Q: The target is a RelE/ParE family toxin from a bacterial type II toxin-antitoxin system: MKVLWHGEARAEANAATAFYNEKQPGLAQRFLDDLEEALRRIRRHPQAYRQMDGEIRKCRVAHFPYGVIYRVRPDFIEVIAVMHLRRSPGYWEQRA

The starting nanobody, numbered sequentially, is: QLQLVETGGGLVKPGGSLRLSCVVSGFPDPLFGNAWVRQAPGKELEWVSSIDYDEKSKYYEDSVKGRFTISTDNAKNTLYLQMSSLKPEDTAVYYCARAHIWFGRVLISNKHWGQGTQVTVSS

The predicted pose of the binder on its target:
């Protein structure tokens, strides 16, 4: 099943990567590895993770305070946000 | 499980050409691109080239610009490196790897690498 990224979700992933890249060597790489693993888990079990609002779901990025906000469409998975868990979940609703 | 397998290495004379292939099994996420990295005997790993998932944003190390071309065939999940005008200093084990590419930067995955293919350029 294909994965399609909302432009603002890609921007959020890039911003998190830049943040961790400045914090210590290797940290951005670990974030990206865990993000990719979260996306792989979503692909294997698209409907297994916590449903938030309507058909929108959240899968936690392991070891980091981020979640992948996504929706399962008939032919693809739509990544809506890469959200820091201290943020209000409402900010991405207009992307849906 | 995501796996990467390189092929196409070999022995070639200076000035010759080779085409490396990397077959990516699994469904790669479009956030991530791919890169070629090489290691010459006794030297550190050196980034060679990278390509974003969009198949358009391509980047090259200065010493290979104009001689090497990176490309992908996303329908076949295959990454390519066309090498031309090969020099003895291009001798190395070449690896393909998952990479995150964002404006002016490349971060190579520690987890998703191929096993490598040997390229030897010698008279």
């Amino acid at each position: 099943m294909k994965v399609l990224w909302h432009g603002e979700a890609r921007a959020e992933a890039n911003a998190a990567t830049a943040f961790y890249n400045e914090k210590q060597p290797g940290l951005a790489q670990r974030f990206l590895d865990d993000l990719e693993e979260a996306l792989r888990r979503i692909r294997r079990h698209p409907q297994a993770y916590r449903q938030m609002d309507g058909e929108i779901r959240k899968c936690r990025v392991a070891h980091f305070p981020y979640g992948v906000i996504y929706r399962v469409r008939p032919d693809f998975i739509e990544v809506i946000a890469v959200m820091h868990l201290r943020r209000s979940p409402g900010y991405w609703e207009q992307r849906a | 499980q995501l796996q990467l397998v390189e092929t196409g290495g070999g022995l070639v004379k200076p000035g010759g050409s080779l085409r490396l292939s990397c077959v990516v099994s699994g469904f790669p996420d479009p956030l991530f691109g791919n890169a070629w990295v090489r290691q010459a005997p006794g030297k550190e790993l050196e980034w060679v080239s990278s390509i974003d998932y969009d198949e358009k944003s391509k980047y090259y190390e200065d010493s290979v610009k104009g001689r090497f071309t990176i490309s992908t065939d996303n329908a076949k999940n295959t990454l390519y490196l066309q090498m031309s005008s090969l020099k003895p200093e291009d001798t190395a084990v070449y690896y393909c790897a998952r990479a995150h590419i964002w404006f002016g930067r490349v971060l190579i995955s520690n987890k998703h690498w191929g096993q490598g293919t040997q390229v030897t350029v010698s008279s």

A: All structures and binding changes discussed here are computed predictions, not laboratory measurements.

Q: In the binder's CDR1, D29 hydrogen-bonds to target W5 and rests against W5 and L39. Does D29W retain, exceed or fall short of the starting design's predicted binding?

A: It is predicted to fall far short. No reliable pose emerges, but tryptophan may be too bulky here, and it cannot accept hydrogen bonds as aspartate does.

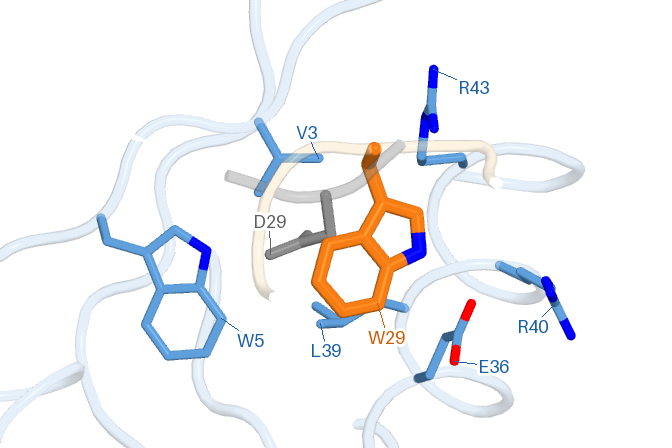
D29W, with the old side chain gray, the new one orange, and target V3, W5, E36, L39, R40 and R43 blue. The close-ups each come from a single predicted structure, whose polar contacts are dashed; some don't hold up in repeat predictions, and the text doesn't count them.

Q: In CDR3, N110 touches and hydrogen-bonds to target Q29. Is N110R an improvement?

A: No, predicted binding is about the same, so N110 stays. Arginine still touches Q29 and forms a salt bridge with target D33, but binder R98 loses its bridge to target E36. The gain and loss may cancel.

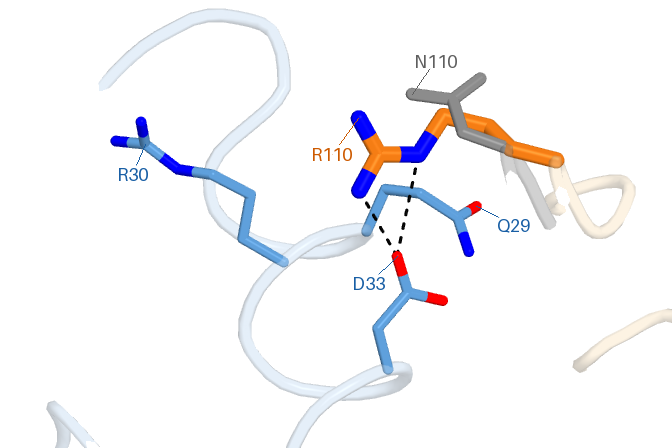
N110R beside target Q29, R30 and D33.

Q: Is the target predicted to be bound less tightly after R98N, which replaces that CDR3 partner of target E36?

A: Yes, far less tightly, by prediction. The mutant's placement is uncertain, but a short, neutral asparagine cannot form the salt bridge, which may explain the drop.

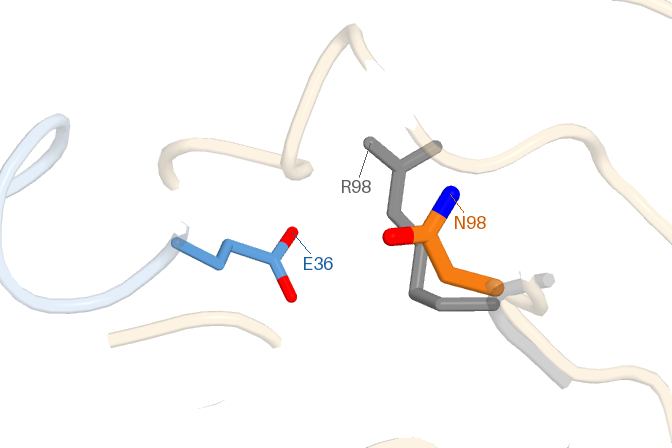
R98N laid onto the earlier design's pose, with target E36.

Q: Would R98H, at the same position opposite target E36, be expected to raise or lower binding?

A: It is expected to lower it sharply, again without a dependable pose. Histidine is also short and mostly uncharged, so both mutants suggest a need for arginine's reach and charge.

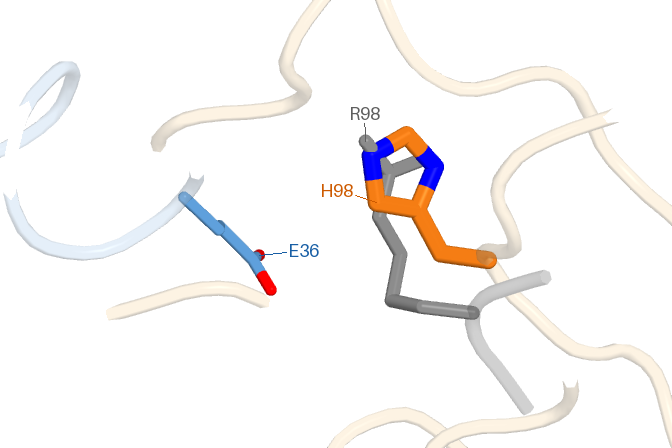
R98H with target E36.

Q: H100 in CDR3 hydrogen-bonds to target N14 and lies against L32. True or false: with H100T, the modelled nanobody no longer binds as well.

A: True, it is predicted to bind less well. Its contacts are unclear, though threonine may be too short to span those two target residues.

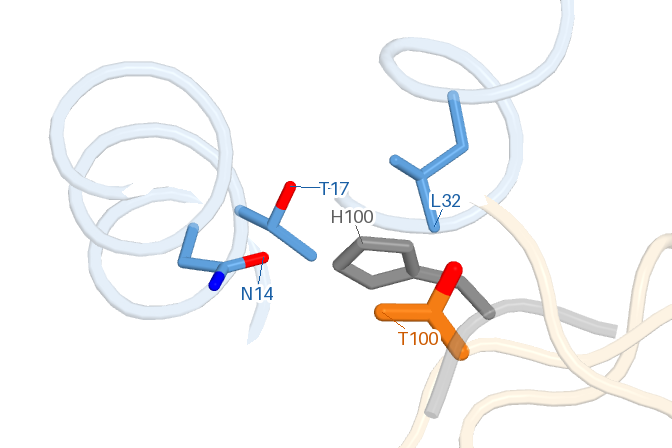
H100T near target N14, T17 and L32.

Q: F32 in CDR1 sits against L32 and E36 on a target helix. Is it correct that F32H outperforms the working design?

A: No, it underperforms by a wide margin in the prediction, with no trustworthy pose. A smaller, polar ring probably suits the target's leucine poorly.

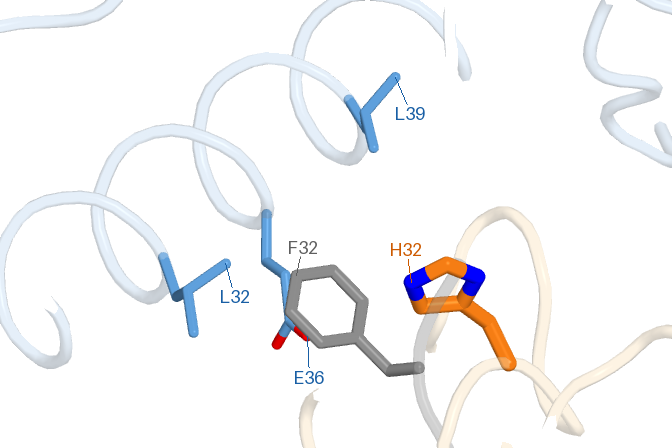
F32H facing target L32, E36 and L39.

Q: W102 in CDR3 leans on the target's helical N14 and T17. Does W102Y match, exceed or fall short of the working design?

A: It exceeds it in predicted binding and becomes the working design. Tyrosine keeps both contacts, touches target A18 and hydrogen-bonds to N21, while binder F103 also settles against A18. The smaller ring with its polar tip may fit this helix better.

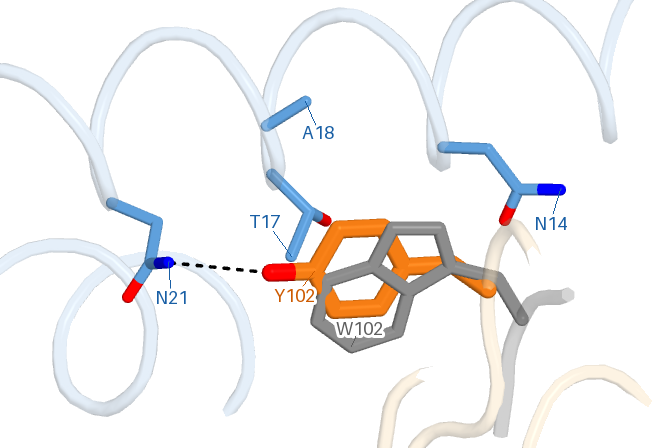
W102Y alongside target N14, T17, A18 and N21.

Q: L31 in CDR1 nestles among target W5, R10, A13 and L35. Does L31E improve computed binding?

A: No, the prediction is a regression. Glutamate keeps target W5 and forms a salt bridge with R10, but leaves A13 and L35. Nearby contacts shift too, and binder P30 loses its backbone hydrogen bond to target R10. The charge pair apparently cannot repay the lost nonpolar packing.

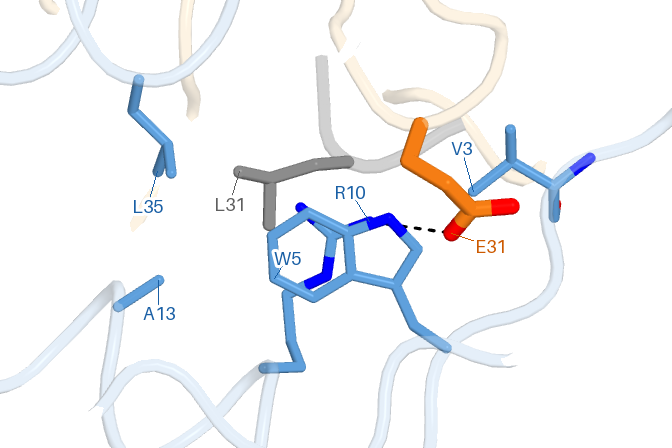
L31E among target V3, W5, R10, A13 and L35.

Q: F32L keeps a hydrophobic binder residue opposite target L32 and E36. Is the target expected to be held less tightly?

A: Yes, predicted binding is far weaker. The new contacts cannot be read reliably, but hydrophobicity alone seems insufficient.

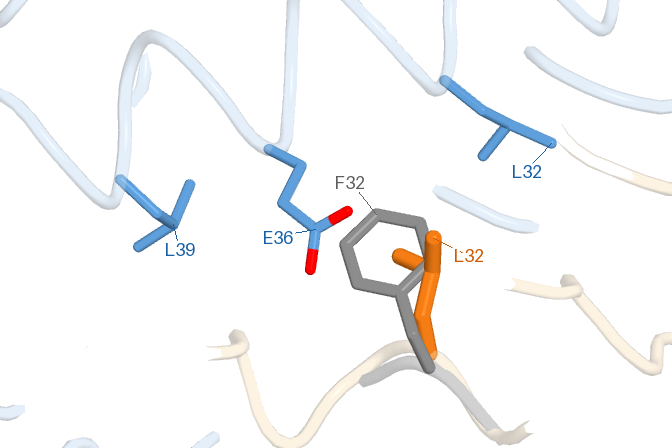
F32L with target L32, E36 and L39.

Q: Would F32V, replacing the same ring against that target helix, be expected to raise or lower binding?

A: It is predicted to lower it greatly, and the pose is again unsettled. With histidine, leucine and valine all faring badly, the site appears to need a large, flat, nonpolar ring.

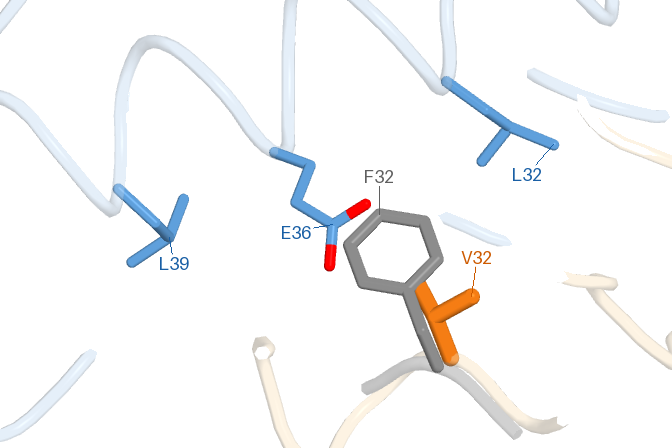
F32V opposite target L32, E36 and L39.

Q: Binder D29 now has a salt bridge to target R43, besides its W5 and L39 contacts. True or false: D29K weakens predicted binding.

A: True, the computed loss is large. No convincing pose results, but lysine could repel R43. Like tryptophan, it also removes a compact hydrogen-bond acceptor beside target W5.

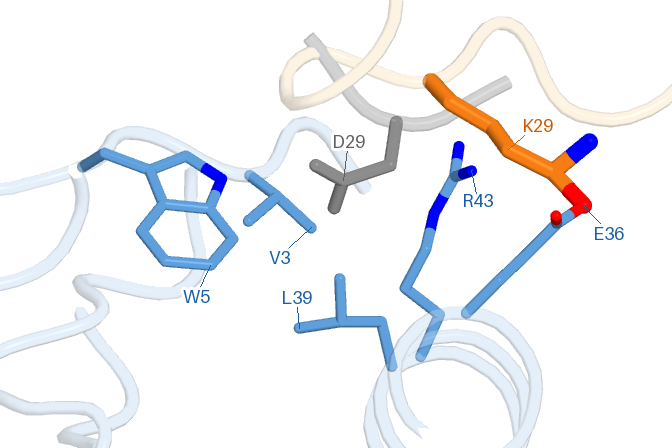
D29K near target V3, W5, E36, L39 and R43.

Q: P28 in CDR1 only grazes target R43. Does P28Y outperform the working design?

A: Yes, it is predicted to, and it is carried forward with W102Y. The tyrosine makes no consistent target contact, so its own contacts don't explain the gain. Binder F27, P30 and H100 gain packing against target V3, W5 and N14 respectively, while binder F32 leaves target E36. Removing proline may let the loop resettle.

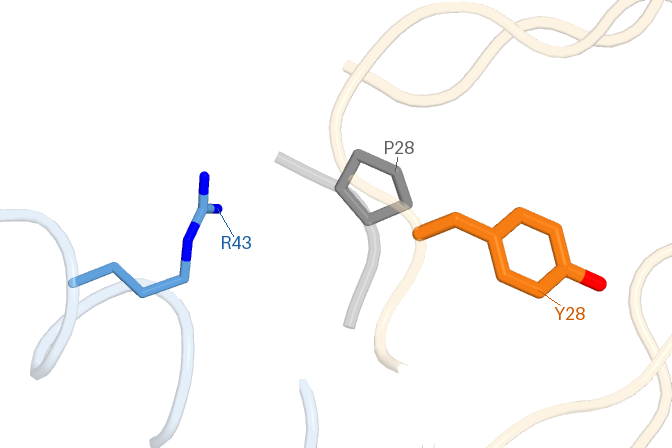
P28Y with target R43.

Q: P30 in CDR1 lies against V3 and W5 on a target strand and has a backbone hydrogen bond to target R10. How does P30E compare with the working design?

A: It falls short in predicted binding. Glutamate hydrogen-bonds with the backbone of target V3 and W5, touches L4 and forms a salt bridge with R10, and binder Y28 also engages the strand. Binder F27, L31 and H100 lose contacts with target V3, R10 and N14 respectively. The contacts alone don't explain the decline.

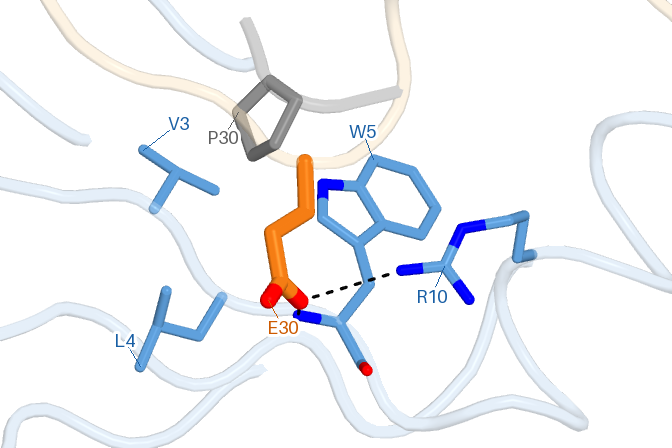
P30E beside target V3, L4, W5 and R10.

Q: Is P30D, replacing the same proline beside target V3, W5 and R10, an improvement?

A: Yes, a predicted improvement, and it joins the working design. Aspartate makes the same strand contacts and salt bridge as glutamate, with the same shifts elsewhere, but preserves this position's backbone hydrogen bond to target R10. Its shorter side chain may allow the charge pairing with less strain.

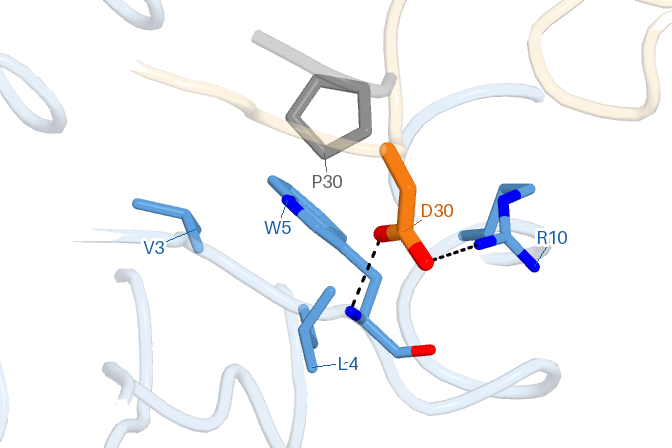
P30D beside target V3, L4, W5 and R10.

Q: F27 in CDR1 rests on target R43. Will modelled binding be looser after F27L?

A: Yes, it is expected to be far looser. Leucine merely brushes target K2. Binder Y28 trades its packing against target K2 and L4 for R43, and binder D29 loses target V3. A ring against the arginine may keep the loop aligned with the strand.

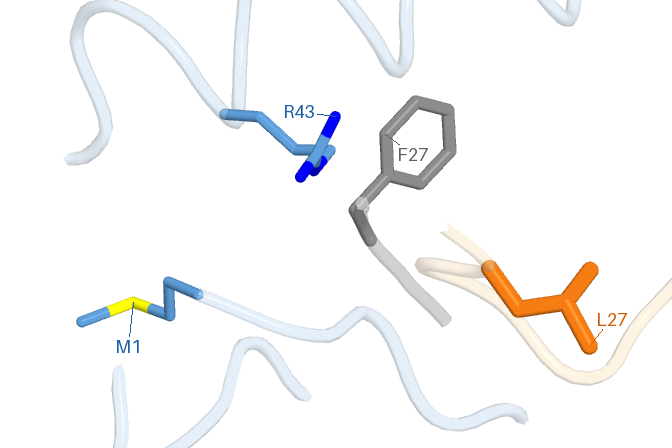
F27L with target M1 and R43.

Q: Binder N110 now touches target Q29 and D33, hydrogen-bonding to the latter. Is N110Q predicted to raise or lower binding?

A: Neither, by prediction, so asparagine stays. Glutamine keeps only the Q29 contact. Together with N110R, this suggests that bonding to target D33 from here matters little.

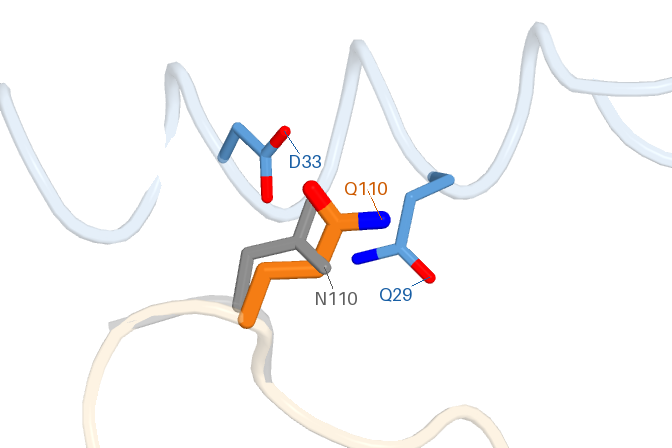
N110Q near target Q29 and D33.

Q: Binder L31 now sits against target W5, R10 and A13. True or false: L31I is expected to bind less well than the working design.

A: True, far less well in the prediction. Isoleucine keeps W5 and R10 but misses A13, and binder D29 loses its hydrogen bond to target W5. Branching nearer the backbone may disturb the loop. Glutamate also loses target A13, so leucine's shape seems important.

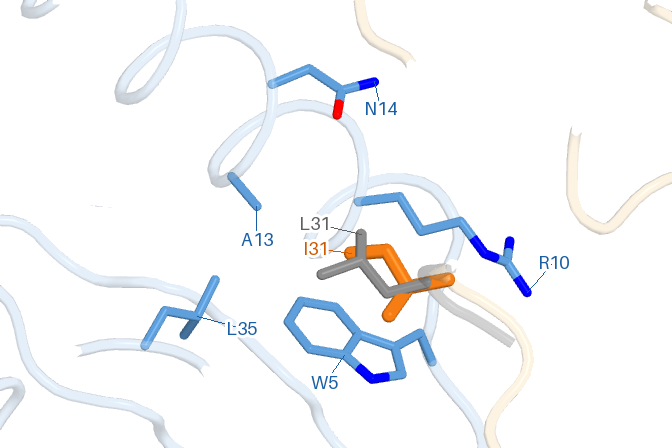
L31I among target W5, R10, A13, N14 and L35.

Q: Which design is best overall?

A: P28Y/P30D/W102Y, predicted to bind far better than the start, with a confidently modelled interface: QLQLVETGGGLVKPGGSLRLSCVVSGFYDDLFGNAWVRQAPGKELEWVSSIDYDEKSKYYEDSVKGRFTISTDNAKNTLYLQMSSLKPEDTAVYYCARAHIYFGRVLISNKHWGQGTQVTVSS

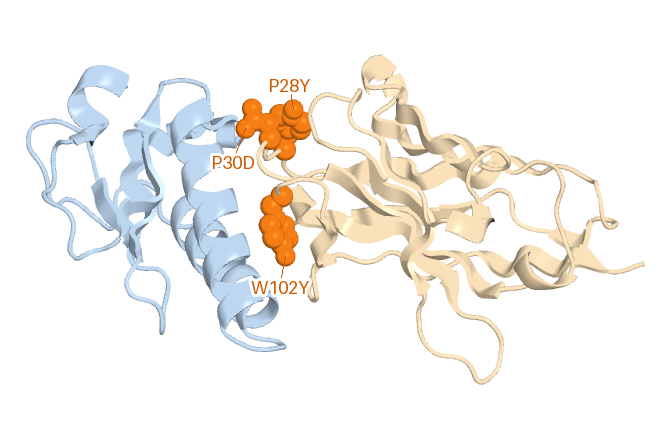
The whole final complex, with the target pale blue, the binder pale orange and the P28Y/P30D/W102Y side chains as orange spheres.

Q: What does this target want from a binder?

A: The predictions favor a CDR1 that follows the target's strand, with binder Y28 and D30 pairing backbone to backbone with target V3. They prefer short acids at binder positions 29 and 30 for target W5 and R10, leucine at 31 to reach target A13, and phenylalanines at 27 and 32 against target R43 and L32.

In CDR3, they favor R98 for target E36, H100 for target N14, and Y102 along the target helix at T17 and A18. Binder position 110 tolerates both longer polar side chains tried.

The predictions argue against bulk or positive charge at binder position 29, shorter side chains at 98 or 100, and giving up either phenylalanine. Even conservative swaps need care, since glutamate does not stand in for aspartate at 30, nor isoleucine for leucine at 31.